The starting design was an antibody Fv directed at the phosphocarrier protein HPr from Planctomycetia. Every structure here was predicted and every binding outcome inferred from those predictions, with nothing measured.

Target: MTMDEEPTRTRRVRIVNAYGLHMRPASKFVAIAKDFRSDIRVEHQGARVDGKSLLEMTCLAAECGTTIGLEARGPDADEALDALAGLVAAGFHMTEEDYAP

Starting design: VH: QVQLLESGGKLVKPGGSLRLSCAASGFTSSIADTIWIRQAPGKGLEWISYISGNSDEIIYADSLMGRFTISRDNAKNSLYLQMNSLRTEDTAVYYCARTKYPSSSGGPKGSRFPHWGQGTLVTVSS VL: DIVMTQSPLSLPVTPGEPASISCRSSQSVLDKDGLSRLEWYLQKPGQSPQLLIYLAFIRFSGVPDRFSGSGSGTDFTLKISRVEAEDAGVYYCMQSEQLPLTFGGGTKVEIK

This is the structural model for those sequences.
Amino acid sequence: MTMDEEPTRTRRVRIVNAYGLHMRPASKFVAIAKDFRSDIRVEHQGARVDGKSLLEMTCLAAECGTTIGLEARGPDADEALDALAGLVAAGFHMTEEDYAP
Amino acid sequence: QVQLLESGGKLVKPGGSLRLSCAASGFTSSIADTIWIRQAPGKGLEWISYISGNSDEIIYADSLMGRFTISRDNAKNSLYLQMNSLRTEDTAVYYCARTKYPSSSGGPKGSRFPHWGQGTLVTVSS
Amino acid sequence: DIVMTQSPLSLPVTPGEPASISCRSSQSVLDKDGLSRLEWYLQKPGQSPQLLIYLAFIRFSGVPDRFSGSGSGTDFTLKISRVEAEDAGVYYCMQSEQLPLTFGGGTKVEIK
Repeated sequence: MTMDEEPTRTRRVRIVNAYGLHMRPASKFVAIAKDFRSDIRVEHQGARVDGKSLLEMTCLAAECGTTIGLEARGPDADEALDALAGLVAAGFHMTEEDYAP
Repeated sequence: QVQLLESGGKLVKPGGSLRLSCAASGFTSSIADTIWIRQAPGKGLEWISYISGNSDEIIYADSLMGRFTISRDNAKNSLYLQMNSLRTEDTAVYYCARTKYPSSSGGPKGSRFPHWGQGTLVTVSS
Repeated sequence: DIVMTQSPLSLPVTPGEPASISCRSSQSVLDKDGLSRLEWYLQKPGQSPQLLIYLAFIRFSGVPDRFSGSGSGTDFTLKISRVEAEDAGVYYCMQSEQLPLTFGGGTKVEIK
């Protein structure tokens, strides 16, 4: 079974962490996305990037209070969306150590 | 129907040897990262060993002191755990557990193992 | 080795009531990306373990949303918002940041 035969799964999620989708949240997103075999895409205000690319994800620059679209195609697409949407909804699980100088 | 099935558990005397099998069926991918875990009666879970889907990385818990060896037969979709110099503290139910697909990051660190067999009991007693 | 310590050891719960299980690690289980490599498993009576939560907070596929995980670094919690009879069993946390992979001692949830 090829990824081209799998329907694209989508999920829209709101950015809730104060500084939005900067380098550290993007790094967490990419690390999780790379654990999945599915093709992962992220959309924000018309821009559509590879969810497994740290550079592209950082370039989205999605701010707190805005919505991003998550897209997955592949054999584990539903699992990938559940994990990534959960990460975004949890504010990328940012902790004191993530903000420490 | 996906299934992992451990077999080969039995009663052996201390110092003896035993080979356990873990047979996989119904999985879309024949290649997966696999671990062995054991559970002594009435006790918690203990990780024993890991083998990557392509067998290029094999790791054992240091506590085993080199007594166990894991191997893979992809033609039979099976894993084996050879256990030597068995001790009474090796008495446990032995589980194999695997990923759905090979991890892209490699190794057992950060991996999750959603698929478990039913377990096979090894008893080491005089 | 990272020692995983769970509390309580036994947790009797009335159906429909919440439950909370603690897991603490002797060393941080944060990876280089700031993700806590911690999982929760449930072993129902007579069954093998089943994965509930990974990365401390992500529910595995098919796990009901009454299960939630929280915490980071060394201090973690699994919560069940409304316990059902099928939730009885032993809950284990496991860290996957450092070898050897290590499990907590378990928390037995009993339905009263």

Numbering is sequential along each chain; H: and L: mark the heavy and light chains, and unprefixed residues are the target's. CDR-H3 made two salt bridges, H:Lys100 to Glu79 and H:Arg112 to Asp35, and laid H:Tyr101 against Arg37. CDR-L1 ran along the helix from Arg24 to Ile32, while CDR-L2 covered a largely nonpolar patch including Ile32, Ala83 and Leu87.

## Design 1

With L:phenylalanine 57 to aspartate, affinity was estimated to be lower than the parent's, so the starting design stayed. The CDR-L2 ring had rested on Leu87, Ala90 and His93. Aspartate instead paired with Lys28 but sat near the like-charged Asp98, and the pose shifted. The salt bridge apparently could not repay the lost nonpolar contact.

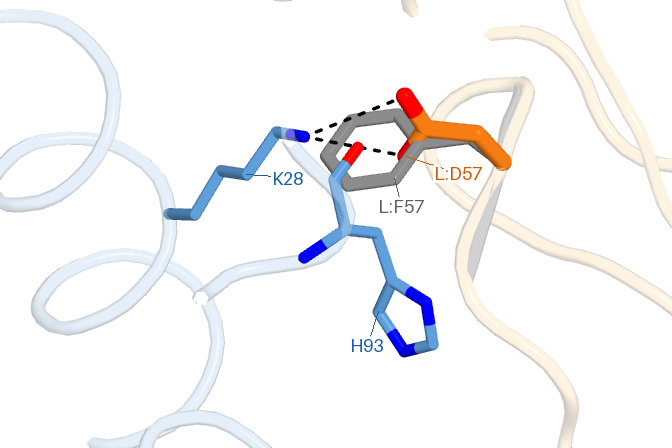
L:Phe57 to aspartate near Lys28 and His93, with the old binder overlaid on the new pose, the old side chain gray, the new orange and target residues blue. Each close-up shows one of several predicted models, with close polar atoms joined by dashes; the text follows the consensus of the predictions, so the two can differ.

## Design 2

Together, H:arginine 112 to glycine and L:arginine 37 to histidine were expected to weaken binding greatly, and were dropped. H:Arg112 had bridged to Asp35, and L:Arg37 in CDR-L1 had grazed it. The mutant could not be placed with confidence. Stripping two positive charges from around one carboxylate was a plausible cause, though their shares could not be separated.

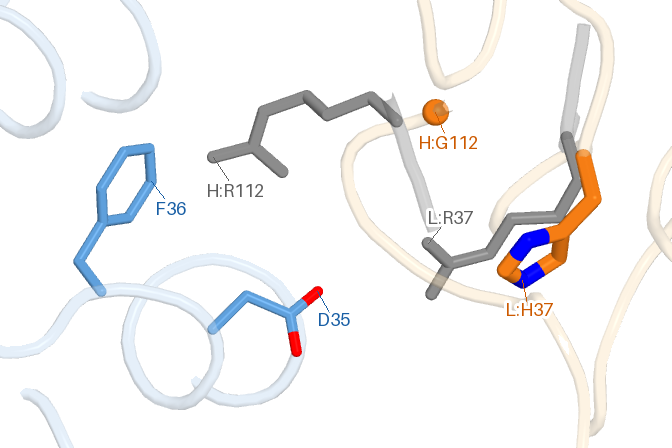
H:Arg112 to glycine and L:Arg37 to histidine, beside Asp35 and Phe36.

## Design 3

L:leucine 30 to valine and L:leucine 35 to isoleucine, both in CDR-L1, yielded a predicted binder equivalent to the parent, which was retained. The shorter valine lost Glu97, while isoleucine kept leucine's hold on Lys28 and Ile32. Elsewhere, gains at Pro75, Ala83 and Gly86 may have offset the loss of two backbone hydrogen bonds and the H:Arg112 salt bridge.

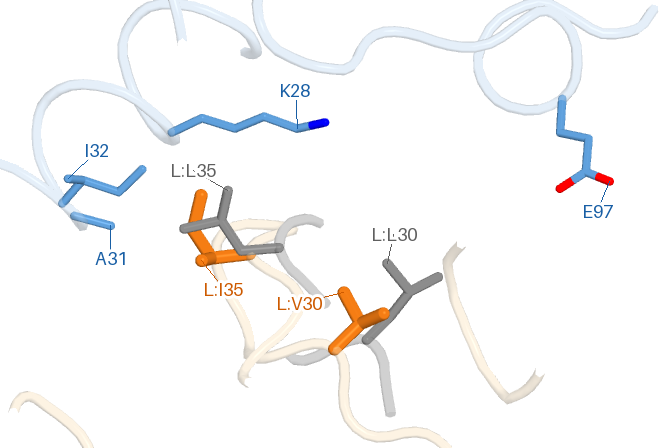
L:Leu30 to valine and L:Leu35 to isoleucine, with Lys28, Ala31, Ile32 and Glu97.

## Design 4

The H:serine 104 to proline variant had a higher estimated affinity and became the parent. Serine in CDR-H3 had only brushed Lys34 and Asp35, whereas proline settled against Asp35. Its ring offered more nonpolar surface and restricted the backbone, which may have steadied a loop rich in serine and glycine.

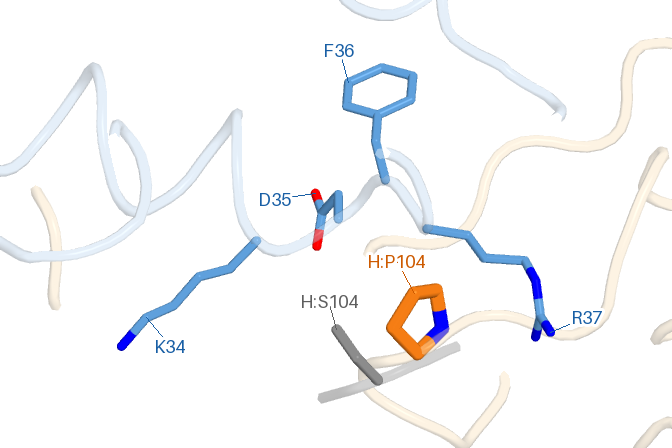
H:Ser104 to proline, facing Lys34, Asp35, Phe36 and Arg37.

## Design 5

L:serine 36 to aspartate with L:phenylalanine 60 to leucine was expected to leave binding about as it was, and neither was kept. Both original residues lacked stable contact with HPr. The aspartate in CDR-L1 just reached His93 and the leucine in CDR-L2 engaged nothing, so the interface hardly changed.

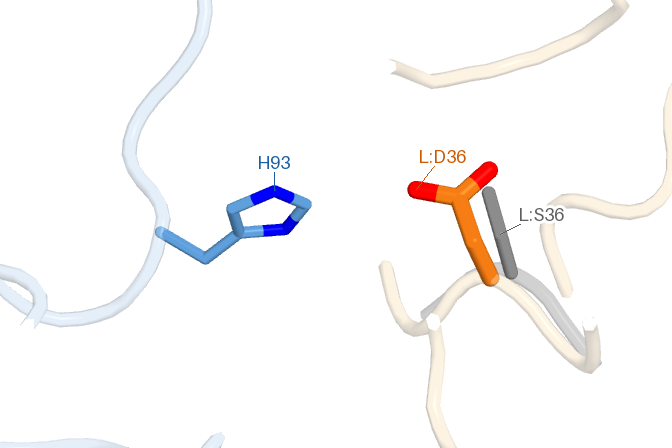
L:Ser36 to aspartate, near His93.

## Design 6

H:alanine 32 to arginine and H:serine 103 to valine gave a tighter predicted binder, and both were carried forward. Position 32 in CDR-H1 stayed off the target, while valine in CDR-H3 made a glancing contact with Arg37 that serine had lacked. H:Tyr101 moved from Arg37 to Asp76, L:Leu35 traded Lys28 for Ala31, which L:Asp33 left, and L:Tyr54 met Phe36. This resettling may have explained the gain, but neither mutation could be credited alone.

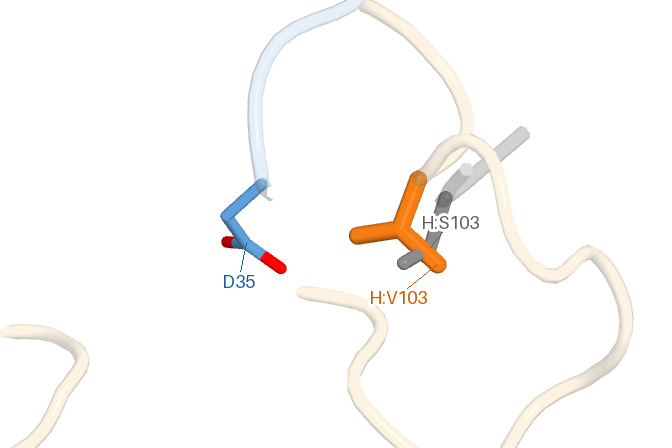
H:Ser103 to valine, shown with Asp35.

## Design 7

For L:arginine 37 to tyrosine, estimated affinity fell far below the parent's, and arginine stayed. By now this arginine formed a salt bridge with Asp35, which the neutral tyrosine scarcely reached. Together with design 2, this suggested that the position needed a long, positively charged side chain.

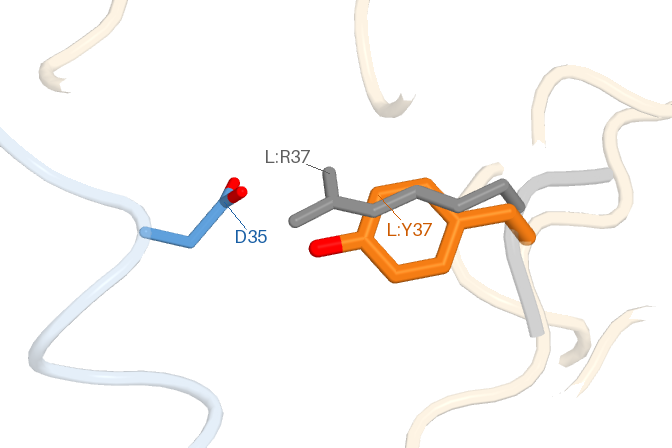
L:Arg37 to tyrosine, opposite Asp35.

## Design 8

H:glycine 106 to arginine with L:leucine 99 to valine was expected to weaken binding, and the pair was discarded. Glycine had made no lasting contact, and the arginine reached from CDR-H3 to bridge with Asp35. However, H:Pro104 came away from Asp35 and Arg37, and H:Tyr101 lost its hydrogen bond to the Pro75 backbone. Those losses may have outweighed the bridge, although position 99 in CDR-L3, off the target throughout, could have contributed indirectly.

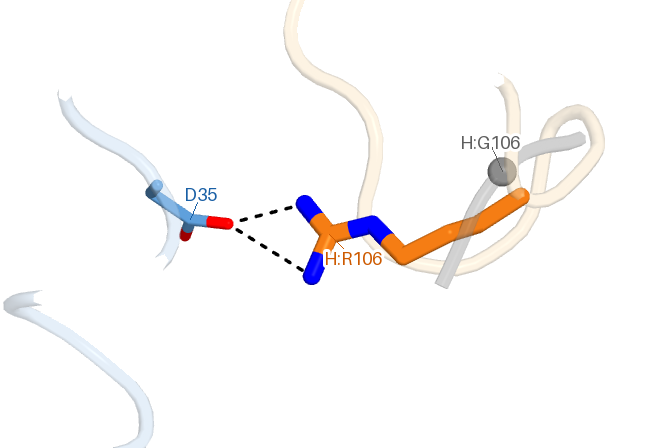
H:Gly106 to arginine by Asp35, with the old binder overlaid on the new pose.

## Design 9

L:leucine 55 to isoleucine yielded a looser predicted binder, so leucine remained. Both isomers at this CDR-L2 position only skimmed Asp35, and the contacts did not explain the decline. Branching closer to the backbone may have suited the loop less well.

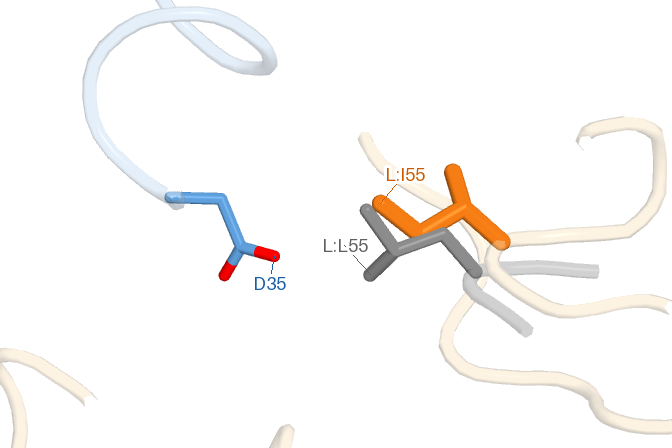
L:Leu55 to isoleucine, next to Asp35.

## Design 10

With H:glycine 106 to arginine and H:serine 111 to glycine, estimated affinity rose above the parent's, and both were adopted. Neither position had been in stable contact. This time arginine merely grazed Asp35 and glycine stayed clear, but H:Val103 and H:Arg112 both closed onto Asp35. Since the same arginine appeared in design 8, its context evidently mattered. Glycine may have let CDR-H3 bend into a closer fit, though it was never tested alone.

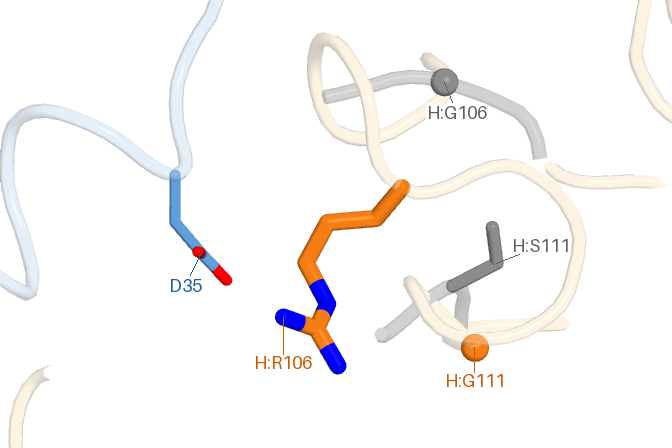
H:Gly106 to arginine and H:Ser111 to glycine near Asp35, with the old binder overlaid on the new pose.

## Design 11

H:isoleucine 31 to aspartate and H:threonine 34 to methionine were expected to make little difference to binding, and the parent stood. Both CDR-H1 positions were off the target before and after, which probably explained why such different chemistry was tolerated.

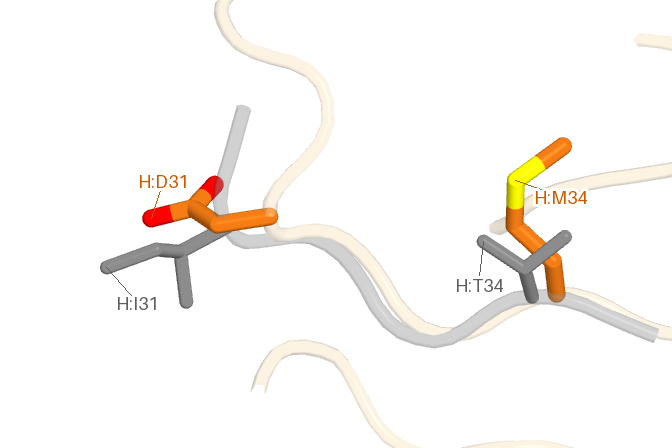
H:Ile31 to aspartate and H:Thr34 to methionine, with no target residue close enough to draw.

## Design 12

H:lysine 109 to glutamine with L:phenylalanine 60 to tyrosine produced a binder predicted to match the parent, and was not taken up. Neither site engaged HPr in either form, so the CDR-H3 lysine had no target partner to lose. H:Arg112 gave up its packing against Asp35 at no evident cost.

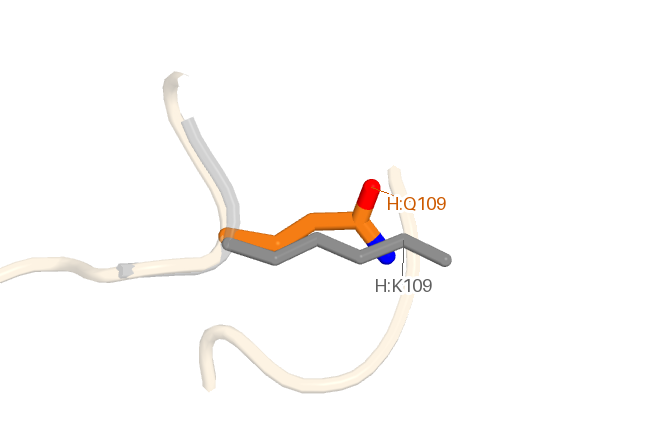
H:Lys109 to glutamine, with no target residue nearby.

## Design 13

The H:serine 105 to glycine variant's estimated affinity was close to the parent's, and serine was kept. Although next to H:Pro104, neither residue held any contact with the target, and the hydroxyl seemed dispensable.

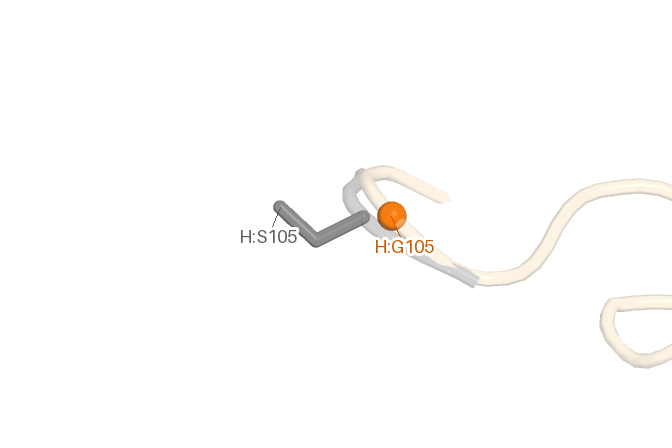
H:Ser105 to glycine, with no target residue in range.

## Design 14

H:proline 114 to glycine was expected to weaken binding severely, and was rejected. Neither residue engaged HPr, yet H:Val103, H:Pro104 and H:Arg112 all lost their packing on Asp35. H:Tyr101 gained a hydrogen bond to Glu79, and H:Arg112 found Phe36 and the Asp35 backbone, apparently without compensating. Proline probably braced the base of CDR-H3, which flexible glycine could not do.

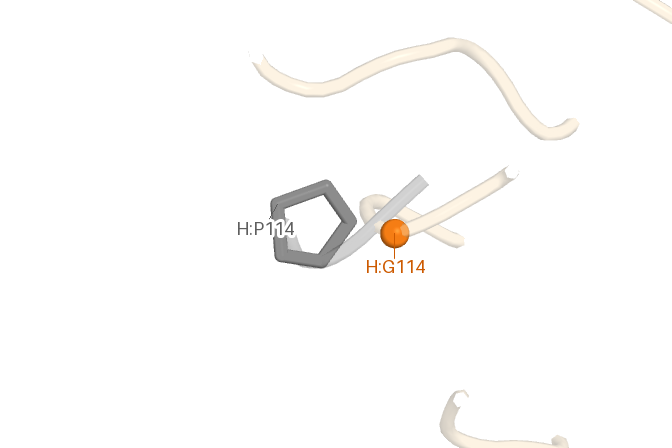
H:Pro114 to glycine, with no target residue close enough to show.

## Design 15

L:tyrosine 54 to phenylalanine and L:phenylalanine 57 to tyrosine gave a predicted binder on a par with the parent, and were left out. Framework position 54 lay against Phe36 with or without its hydroxyl. Tyrosine at 57 kept His93 but lost Ile32 and Leu87, and H:Arg112 no longer packed against Asp35. Retaining both rings may have been enough.

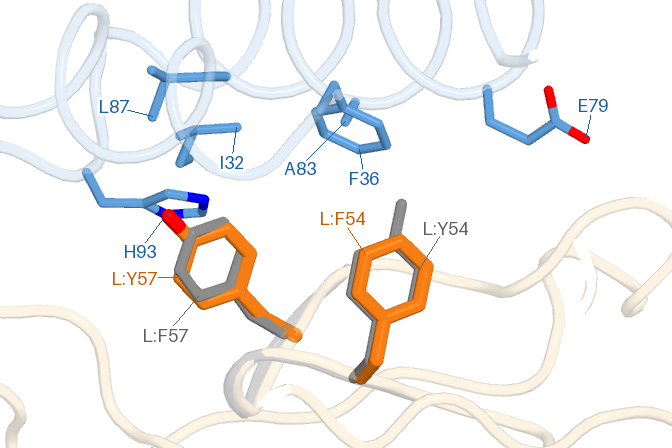
L:Tyr54 to phenylalanine and L:Phe57 to tyrosine, among Ile32, Phe36, Leu87 and His93.

## The final design and its target

Design 10 was the best overall, with a confidently modelled interface and far stronger predicted binding than the start. It carried H:Arg32, H:Val103, H:Pro104, H:Arg106 and H:Gly111, with the light chain unchanged.

Final design: VH: QVQLLESGGKLVKPGGSLRLSCAASGFTSSIRDTIWIRQAPGKGLEWISYISGNSDEIIYADSLMGRFTISRDNAKNSLYLQMNSLRTEDTAVYYCARTKYPVPSRGPKGGRFPHWGQGTLVTVSS VL: DIVMTQSPLSLPVTPGEPASISCRSSQSVLDKDGLSRLEWYLQKPGQSPQLLIYLAFIRFSGVPDRFSGSGSGTDFTLKISRVEAEDAGVYYCMQSEQLPLTFGGGTKVEIK

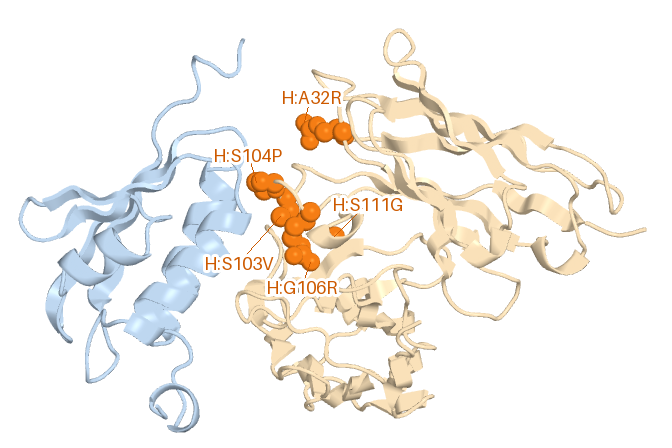
The final complex, with the target pale blue, the binder pale orange and side chains differing from the start as orange spheres.

The predictions favored a binder centered on Asp35, with salt bridges from L:Arg37 and H:Arg112 and compact nonpolar side chains at H:103 and H:104 pressed against it. H:Pro104 also covered Phe36 and Arg37. Alongside, H:Lys100 paired with Glu79 and H:Tyr101 lay on Pro75 and Asp76, though neither was varied. The nonpolar face suited aromatic rings at L:54, against Phe36, and L:57, against Ile32, Leu87 and His93, with aliphatic residues at L:35 and L:58 covering Ala31, Ile32 and Ala83.

The predictions argued against removing the charge at L:37, putting a carboxylate at L:57, using isoleucine at L:55 or loosening CDR-H3 at H:Pro114. New salt bridges brought no predicted benefit when existing packing was lost with them.